User: The target is an HTH bat-type domain-containing protein from Sulfolobaceae: MLLYVVIKTPNLLQFPEFIPKKVTVNILDIRVDGEKGKLLLEIRGDETSAKQVCEEPIKVSKYKFICTNYISSELLKILSQYTIMNGALTDDGIFWTLILNGYTELRELLNSLIDITKEVRVLKVVKAEKKDAITARQEQILRIALEAGFFDYPRRIGLKDLAKKLNISPSSLSEIIRRAEKNVITAYFEEREL

The starting binder is a nanobody: EVQLVESGGGLVQPGGSLRLSCTASGMFSRIIFIGWYRQAPGNQRELAATILPDGELKYADSVKGRFTISRDKNTVYLQMNSLKPEDTAVYYCHLLAQSDDGIYLFYWGQGTQVTVSS

Predicted starting complex, target first:
């Protein structure tokens, strides 16, 4: 059983020092490799402002960029164990949308977070009824691919570049996308049984 | 304005029993989970027992058959039988609930000490 959960944490990532007032930052994925967390970011703002937030931004549209940043944080070590759909950076903290494997995983997440901050708030808990369509990781990858312009014509990001941003091999990314596409397309036509 | 009030801890001899209670003051439309974690000196916090939304009960393997979790409205109980020295810990009440106005409430108790020694 999957849960969509929205929580708010303080901004423990030290982002504000290089975020201009005119950009919106969303965290799409977290990978922890040793002491550093690799963040996949979506930036909405002008190109000059986006380049101040991250290295080598990939332009998806006039005001939308995908890029990578590296941050060391105990918060990221915890959150990297879970599937993140979005981390919205705001003046009032970070709003995390997660896909969790049932209430046991929610309880474990909240227990882990209390060790680093007492200012965790749960904003939403919604049961997802799409268990047999796709996995949490497949859903995350499809959303990232969509937001990065992977499905656009012409494509805004290629398989190799997207795989690098996600810190996986191109062959693994291709397999994940293909399986997720098949499952989504299958579920779409099953719901339309006419 | 929601508070968790824990009680029932204390000193007991091996083989004895204690009953913990935790009352969540406030107005809830539903409780998503409620239960106890425990932390022994020098150890990490671990789940002891919890009640999940479908009425599912979950226990740590170390306490199965000896501990019984139950709930009456906003009060959760932990009946601890056949207590052992390794059950010595601070027991924390833990709650995730939704208020009548739809707001999610996540609270962690102050803890109650349980000491099992001769």
């Amino acid at each position: 059983m999957l849960l969509y959960v929205v929580i708010k944490t303080p901004n423990l990532l030290q982002f504000p020092e290089f975020i201009p007032k005119k950009v919106t930052v969303n965290i799409l994925d977290i990978r922890v490799d040793g002491e550093k967390g690799k963040l996949l970011l979506e930036i909405r703002g002008d190109e000059t402002s986006a380049k101040q937030v991250c290295e080598e931004p990939i332009k998806v549209s006039k005001y939308k960029f995908i890029c990578t940043n590296y941050i060391s944080s105990e918060l990221l070590k915890i959150l990297s164990q879970y599937t993140i759909m979005n981390g919205a950076l705001t003046d009032d903290g970070i709003f995390w949308t997660l896909i969790l494997n049932g209430y046991t995983e929610l309880r474990e997440l909240l227990n882990s977070l209390i060790d680093i901050t007492k200012e965790v708030r749960v904003l939403k808990v919604v049961k997802a009824e799409k268990k047999d369509a796709i996995t949490a990781r497949q859903e995350q990858i499809l959303r990232i691919a969509l937001e990065a312009g992977f499905f656009d014509y012409p494509r805004r990001i290629g398989l190799k570049d997207l795989a690098k941003k996600l810190n996986i091999s191109p062959s693994s990314l291709s397999e994940i996308i293909r399986r997720a596409e098949k499952n989504v397309i299958t579920a779409y036509f099953e719901e339309r049984e006419l | 304005e929601v508070q968790l009030v824990e009680s029932g801890g204390g000193l007991v001899q091996p083989g004895g029993s204690l009953r913990l209670s935790c009352t969540a003051s406030g107005m809830f439309s539903r409780i998503i989970f409620i239960g106890w974690y425990r932390q022994a000196p020098g150890n990490q916090r671990e789940l002891a027992a919890t009640i999940l939304p479908d009425g599912e009960l979950k226990y740590a393997d170390s306490v199965k058959g000896r501990f019984t979790i139950s709930r009456d409205k906003n009060t959760v109980y932990l009946q601890m039988n056949s207590l052992k020295p390794e059950d010595t810990a601070v027991y924390y009440c833990h709650l995730l609930a939704q208020s009548d106005d739809g707001i999610y409430l996540f609270y962690w108790g102050q803890g109650t000490q349980v000491t099992v020694s001769s």

Where do they meet?

Expert: Nothing here has been made or assayed, so every structure and outcome is a computed prediction. Numbering runs sequentially along each chain, without an antibody scheme.

The site combines a helical stretch of the target, from Y103 to D115, with a strand from V122 to V125. The binder's CDR1 and CDR2 loops sit near target Y103 and R107, while CDR3 spans helix and strand. In the framework, Y37 hydrogen-bonds to target R107, and R45 hydrogen-bonds to target N111 and forms a salt bridge with D115.

User: Binder F33 in CDR1 rests against target L106 and R107, and L96 in CDR3 against target L106 and V122. How should the F33S, L96G mutant rank against the start?

Expert: Far below it in predicted binding, with no reliable pose. Removing two hydrophobic side chains probably hollows out the interface, though this mutant cannot separate their effects.

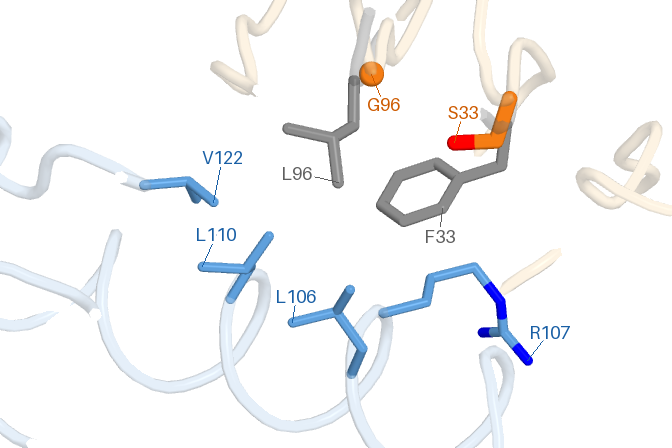
F33S and L96G are overlaid on the starting pose near target L106, R107, L110 and V122, with old side chains gray, new ones orange and target residues blue. Each close-up shows one of several predicted models, with close polar atoms joined by dashes; the text follows the consensus of the predictions, so the two can differ.

User: In CDR2, T50 touches target R107 and P53 touches target Y103. Is the T50F, P53I mutant predicted to bind more tightly or more loosely?

Expert: More tightly, by prediction, and it becomes the running best. Both positions keep their partners, perhaps covering them better with larger nonpolar side chains, but neither change can be credited alone. Binder R30 gains a hydrogen bond to the target V125 backbone, and F33 reaches target L110. Target R107 loses its contact with binder L47 and its closeness to the like-charged binder K58.

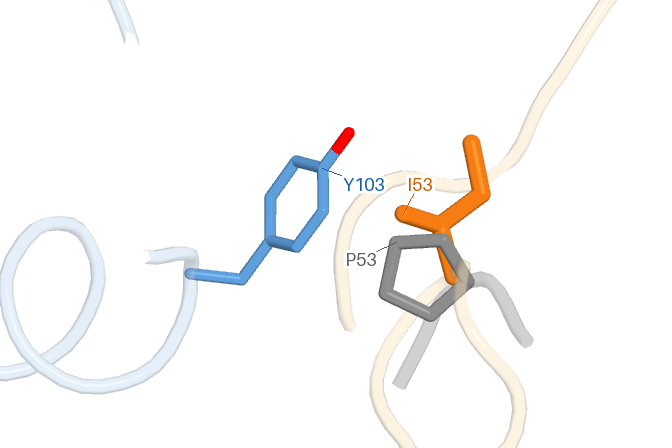
P53I is shown beside target Y103.

User: Binder L96 lies against target L106 and V122. Is L96S expected to enhance or reduce affinity?

Expert: It is expected to reduce it greatly. No dependable pose emerges, plausibly because a small polar serine cannot fill the greasy space between helix and strand.

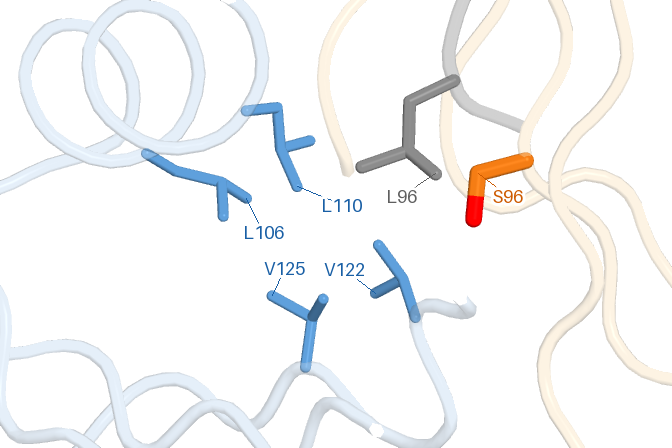
L96S is shown among target L106, L110, V122 and V125.

User: K58 in CDR2 only grazes target T104. Where should K58D rank?

Expert: Above the running best in the predictions, so it is carried forward. D58 forms a salt bridge with target R107, and offering that arginine an opposite charge likely explains the gain. Binder R30 loses its hydrogen bond to target V125.

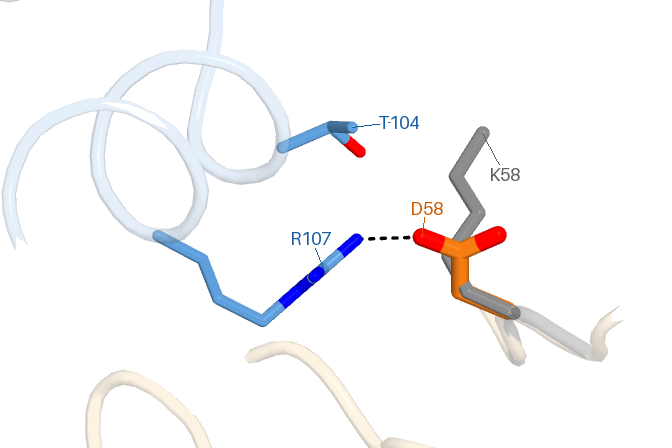
K58D is shown with target T104 and R107.

User: Does L96A, shortening the leucine that meets target L106 and V122, tighten or loosen predicted binding?

Expert: It loosens predicted binding sharply, leaving no trustworthy pose. Alanine is nonpolar but probably too short to reach those partners.

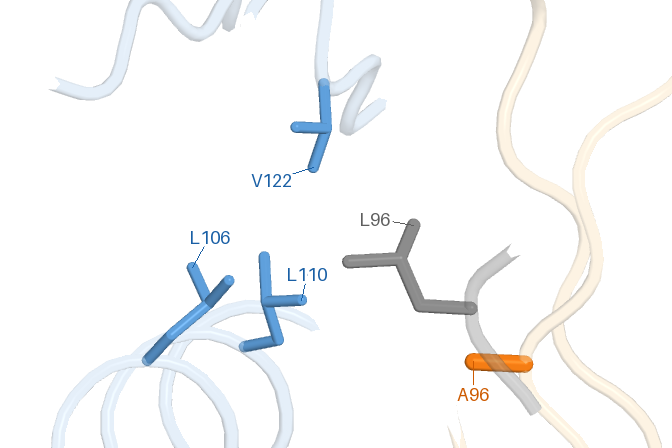
L96A is shown near target L106, L110 and V122.

User: Y104 in CDR3 lies along target V122 through V125 and hydrogen-bonds to the V125 backbone, while L96 meets target L106 and V122. Is L96W with Y104R expected to raise or lower affinity?

Expert: It is expected to lower it greatly, and the pose is uncertain. Tryptophan may crowd the interface, and arginine may sit poorly beside the positive target K124. Either or both could be responsible.

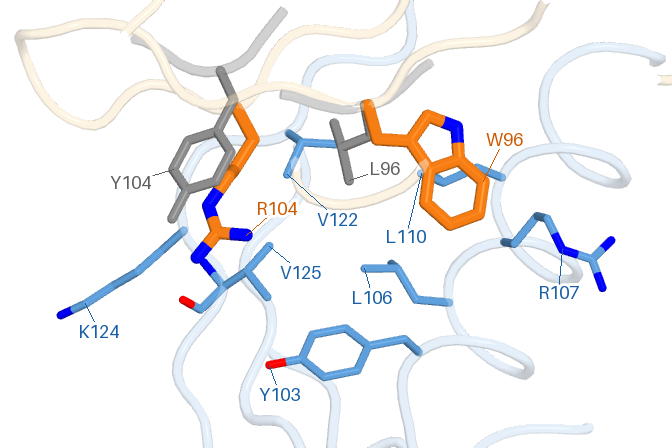
L96W and Y104R are overlaid on the earlier pose near target L106, V122, K124 and V125.

User: How should L96I rank, with an isomer replacing the leucine against target L106 and V122?

Expert: Far below the running best, with no convincing pose predicted. Isoleucine is equally large and similarly hydrophobic but branches nearer the backbone, which suggests that leucine's shape matters.

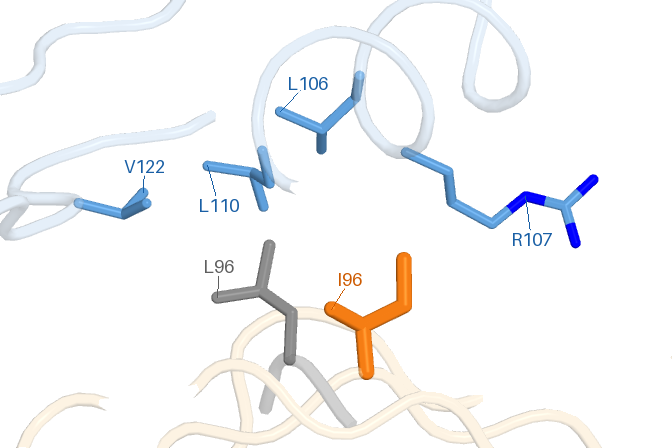
L96I is shown among target L106, R107, L110 and V122.

User: D54 in CDR2 contacts target Y103. Is D54M modelled as tighter or looser?

Expert: It is modelled as much looser, without a settled pose. Aspartate may support the loop's shape, but its contact alone does not explain the loss.

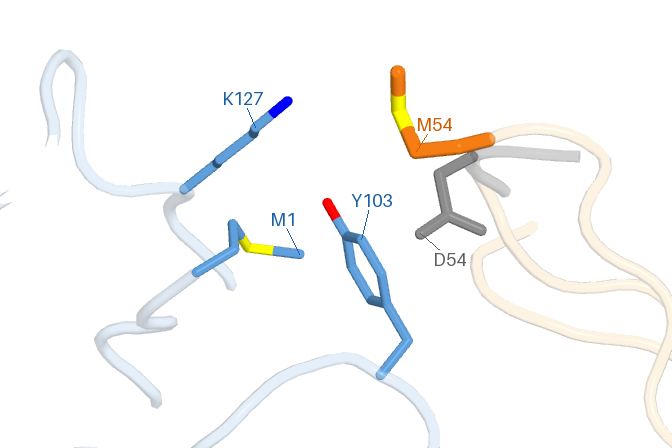
D54M is overlaid on the earlier pose near target M1, Y103 and K127.

User: Binder F33 now leans on target R107 and L110. Is F33L expected to enhance or reduce affinity?

Expert: A large reduction is expected. The binder adopts a different pose, with L33 against target Y103. The flat ring probably provides a fit that leucine cannot reproduce.

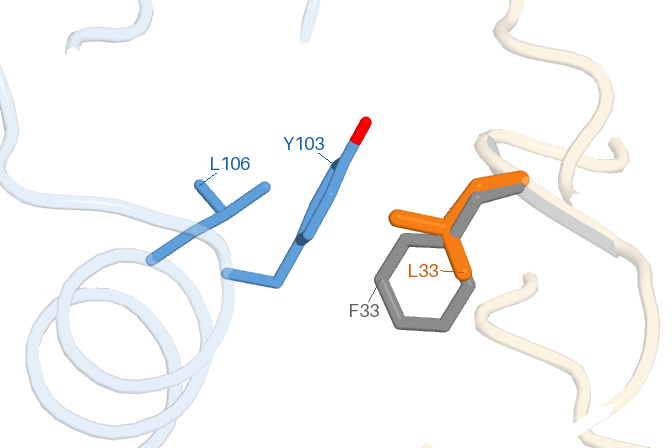
F33L is shown near target Y103 and L106, with the old binder overlaid on the new pose.

User: R30 in CDR1 just brushes target V125. Where should R30F rank?

Expert: Far below the running best, by prediction, with no reliable placement. So light a contact does not account for the drop.

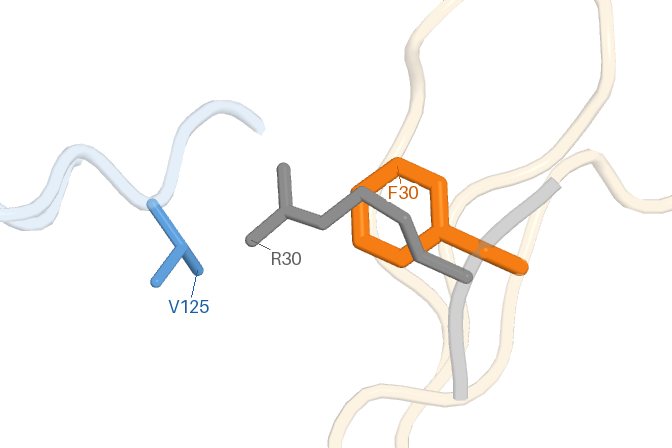
R30F is overlaid on the earlier pose beside target V125.

User: Binder F50 rests on target R107. Is F50Y predicted to bind more tightly or more loosely?

Expert: Far more loosely, and the computed pose is unreliable. Tyrosine adds only a hydroxyl, which may lack room or a hydrogen-bonding partner here.

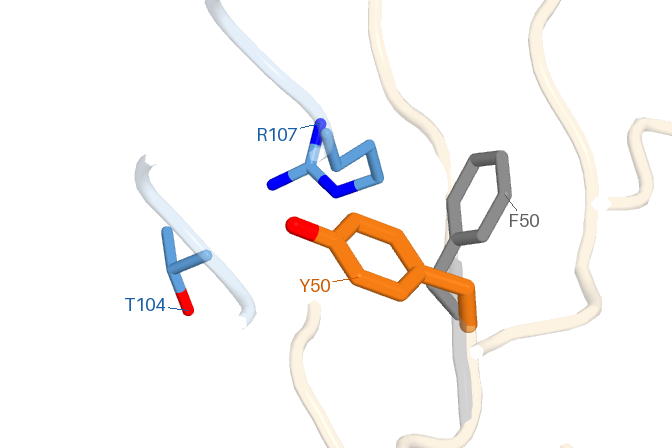
F50Y is overlaid on the earlier pose near target T104 and R107.

User: Binder F106 in CDR3 touches target L110 and I114. Is F106L expected to raise or lower affinity?

Expert: It is expected to raise it, and the change joins the running best. Binder L106 keeps target L110 but no longer reaches I114, while D58 gains a hydrogen bond to target T104. The smaller side chain may let the binder settle better against the helix.

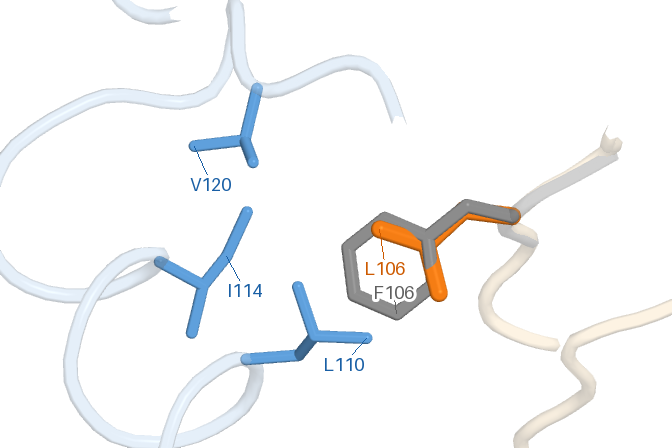
F106L is shown with target L110, I114 and V120.

User: How should F33K rank, replacing the ring against target R107 and L110?

Expert: Far below the running best in predicted binding. In a different pose, K33 touches target T90 and F95 and forms a salt bridge with D92. Lysine probably suits neither the positive R107 nor the nonpolar L110 at the original site.

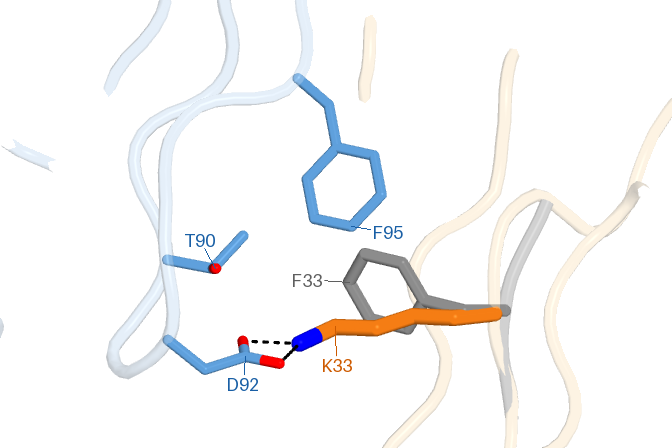
F33K is shown near target T90, D92 and F95, with the old binder overlaid on the new pose.

User: Binder D54 touches target Y103, and Y104 lines the target strand. Does D54V with Y104M tighten or loosen predicted binding?

Expert: Predicted binding is far looser, with no dependable pose. Methionine lacks tyrosine's ring and hydroxyl, and valine may disturb CDR2, but their shares are unknown.

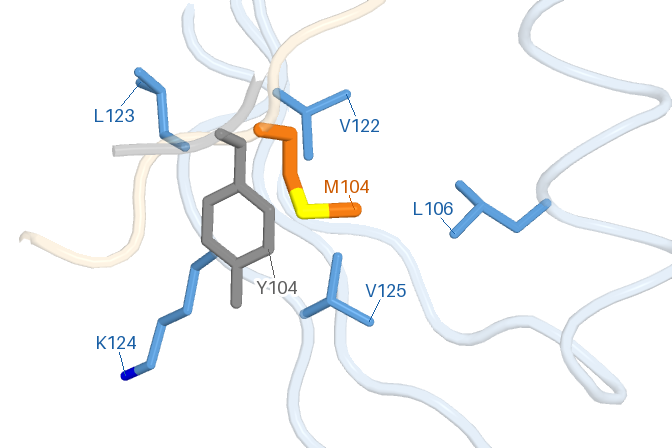
Y104M is overlaid on the earlier pose near target L106 and V122 through V125.

User: Binder R30 grazes target V125, whose backbone binder Y104 hydrogen-bonds. Is R30G with Y104S expected to enhance or reduce affinity?

Expert: It is expected to reduce it greatly. The pose shifts, and G30 has no stable contact. S104 touches only target V122, with a hydrogen bond between their backbones. Binder D58 loses its bond to target T104, and L96 leaves target L106. Reduced strand coverage may contribute, as may glycine's flexibility.

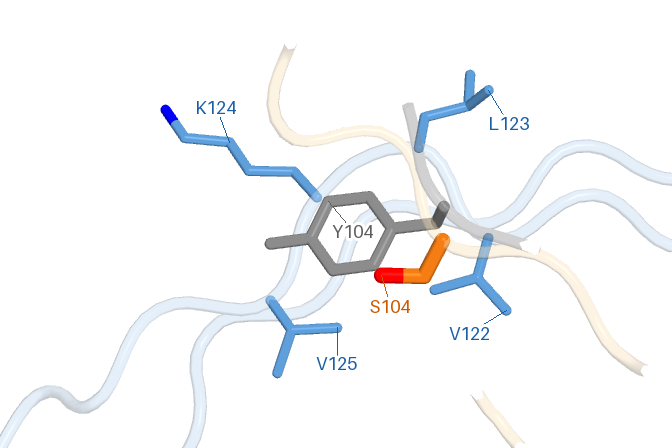
Y104S is shown along target V122 through V125.

User: Where should Y104K alone rank, replacing the tyrosine along target V122 through V125?

Expert: Below the running best, a clear but not drastic predicted loss. K104 reaches target V122 and V125 but gives up L123, K124 and the hydrogen bond, while binder D54 leaves target Y103. Lysine's long chain seems to replace only part of the ring's packing.

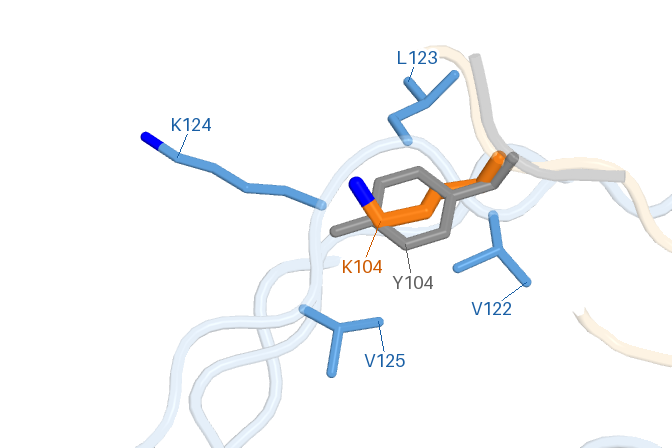
Y104K is shown along target V122 through V125.

User: Is D54L, replacing the aspartate against target Y103, modelled as tighter or looser?

Expert: It is modelled as much looser. The pose shifts, L54 finds no lasting partner, and binder L52 loses target T104. Together with D54M, this suggests that the position tolerates hydrophobic replacements poorly.

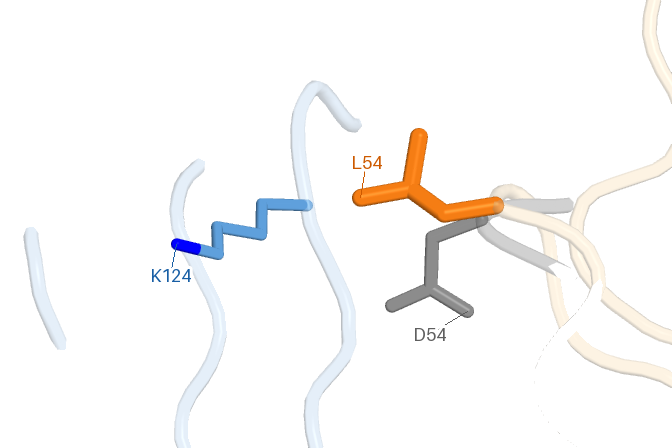
D54L is shown with target K124, with the old binder overlaid on the new pose.

User: Is Y104T, at the tyrosine lining the target strand, expected to raise or lower affinity?

Expert: It is expected to lower it greatly, with no credible pose. Threonine has a hydroxyl but probably lacks the reach to cover the strand and bond to target V125.

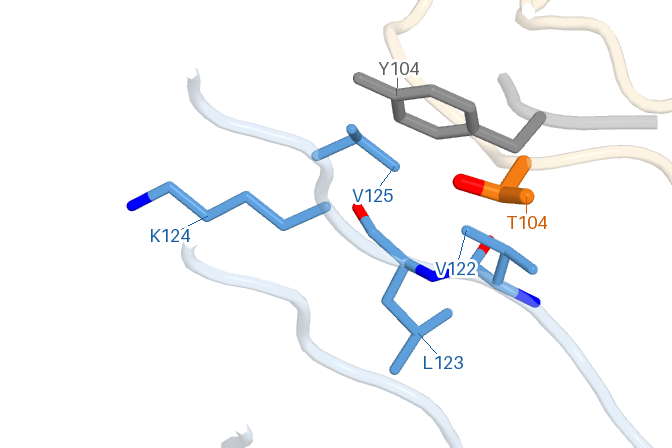
Y104T is overlaid on the earlier pose along target V122 through V125.

User: Which design is best overall?

Expert: The one carrying T50F, P53I, K58D and F106L. It is predicted to bind far better than the start, with moderate confidence in its interface.

Its sequence is: EVQLVESGGGLVQPGGSLRLSCTASGMFSRIIFIGWYRQAPGNQRELAAFILIDGELDYADSVKGRFTISRDKNTVYLQMNSLKPEDTAVYYCHLLAQSDDGIYLLYWGQGTQVTVSS

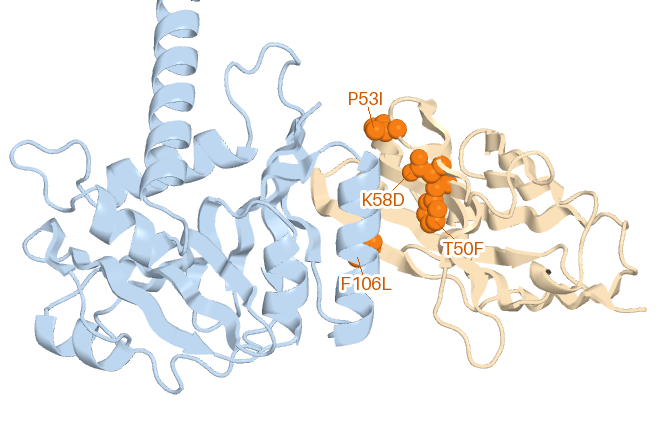
The final complex shows the target in pale blue and the binder in pale orange, with changed side chains as orange spheres.

User: What does this target want from a binder?

Expert: The predictions favor surrounding target R107 with aromatic rings and a negative charge, supplied by binder F33, Y37, F50 and D58. Binder I32, L52, I53 and D54 cover target Y103, though F50 and I53 are supported as improvements only as a pair. Framework R45 meets target N111 and D115, and W108 meets target I114, but no mutant probes them.

In CDR3, the predictions favor leucine at 96 to bridge helix and strand, tyrosine at 104 to cover the strand and bond to its backbone, and leucine over phenylalanine at 106 against target L110.

They argue against hydrophobic replacements for binder D54, phenylalanine at 30, a positive charge facing target R107, and losing the rings at binder 33 or 104. Even the conservative L96I and F50Y fare badly, so side-chain shape appears to matter as much as chemical class.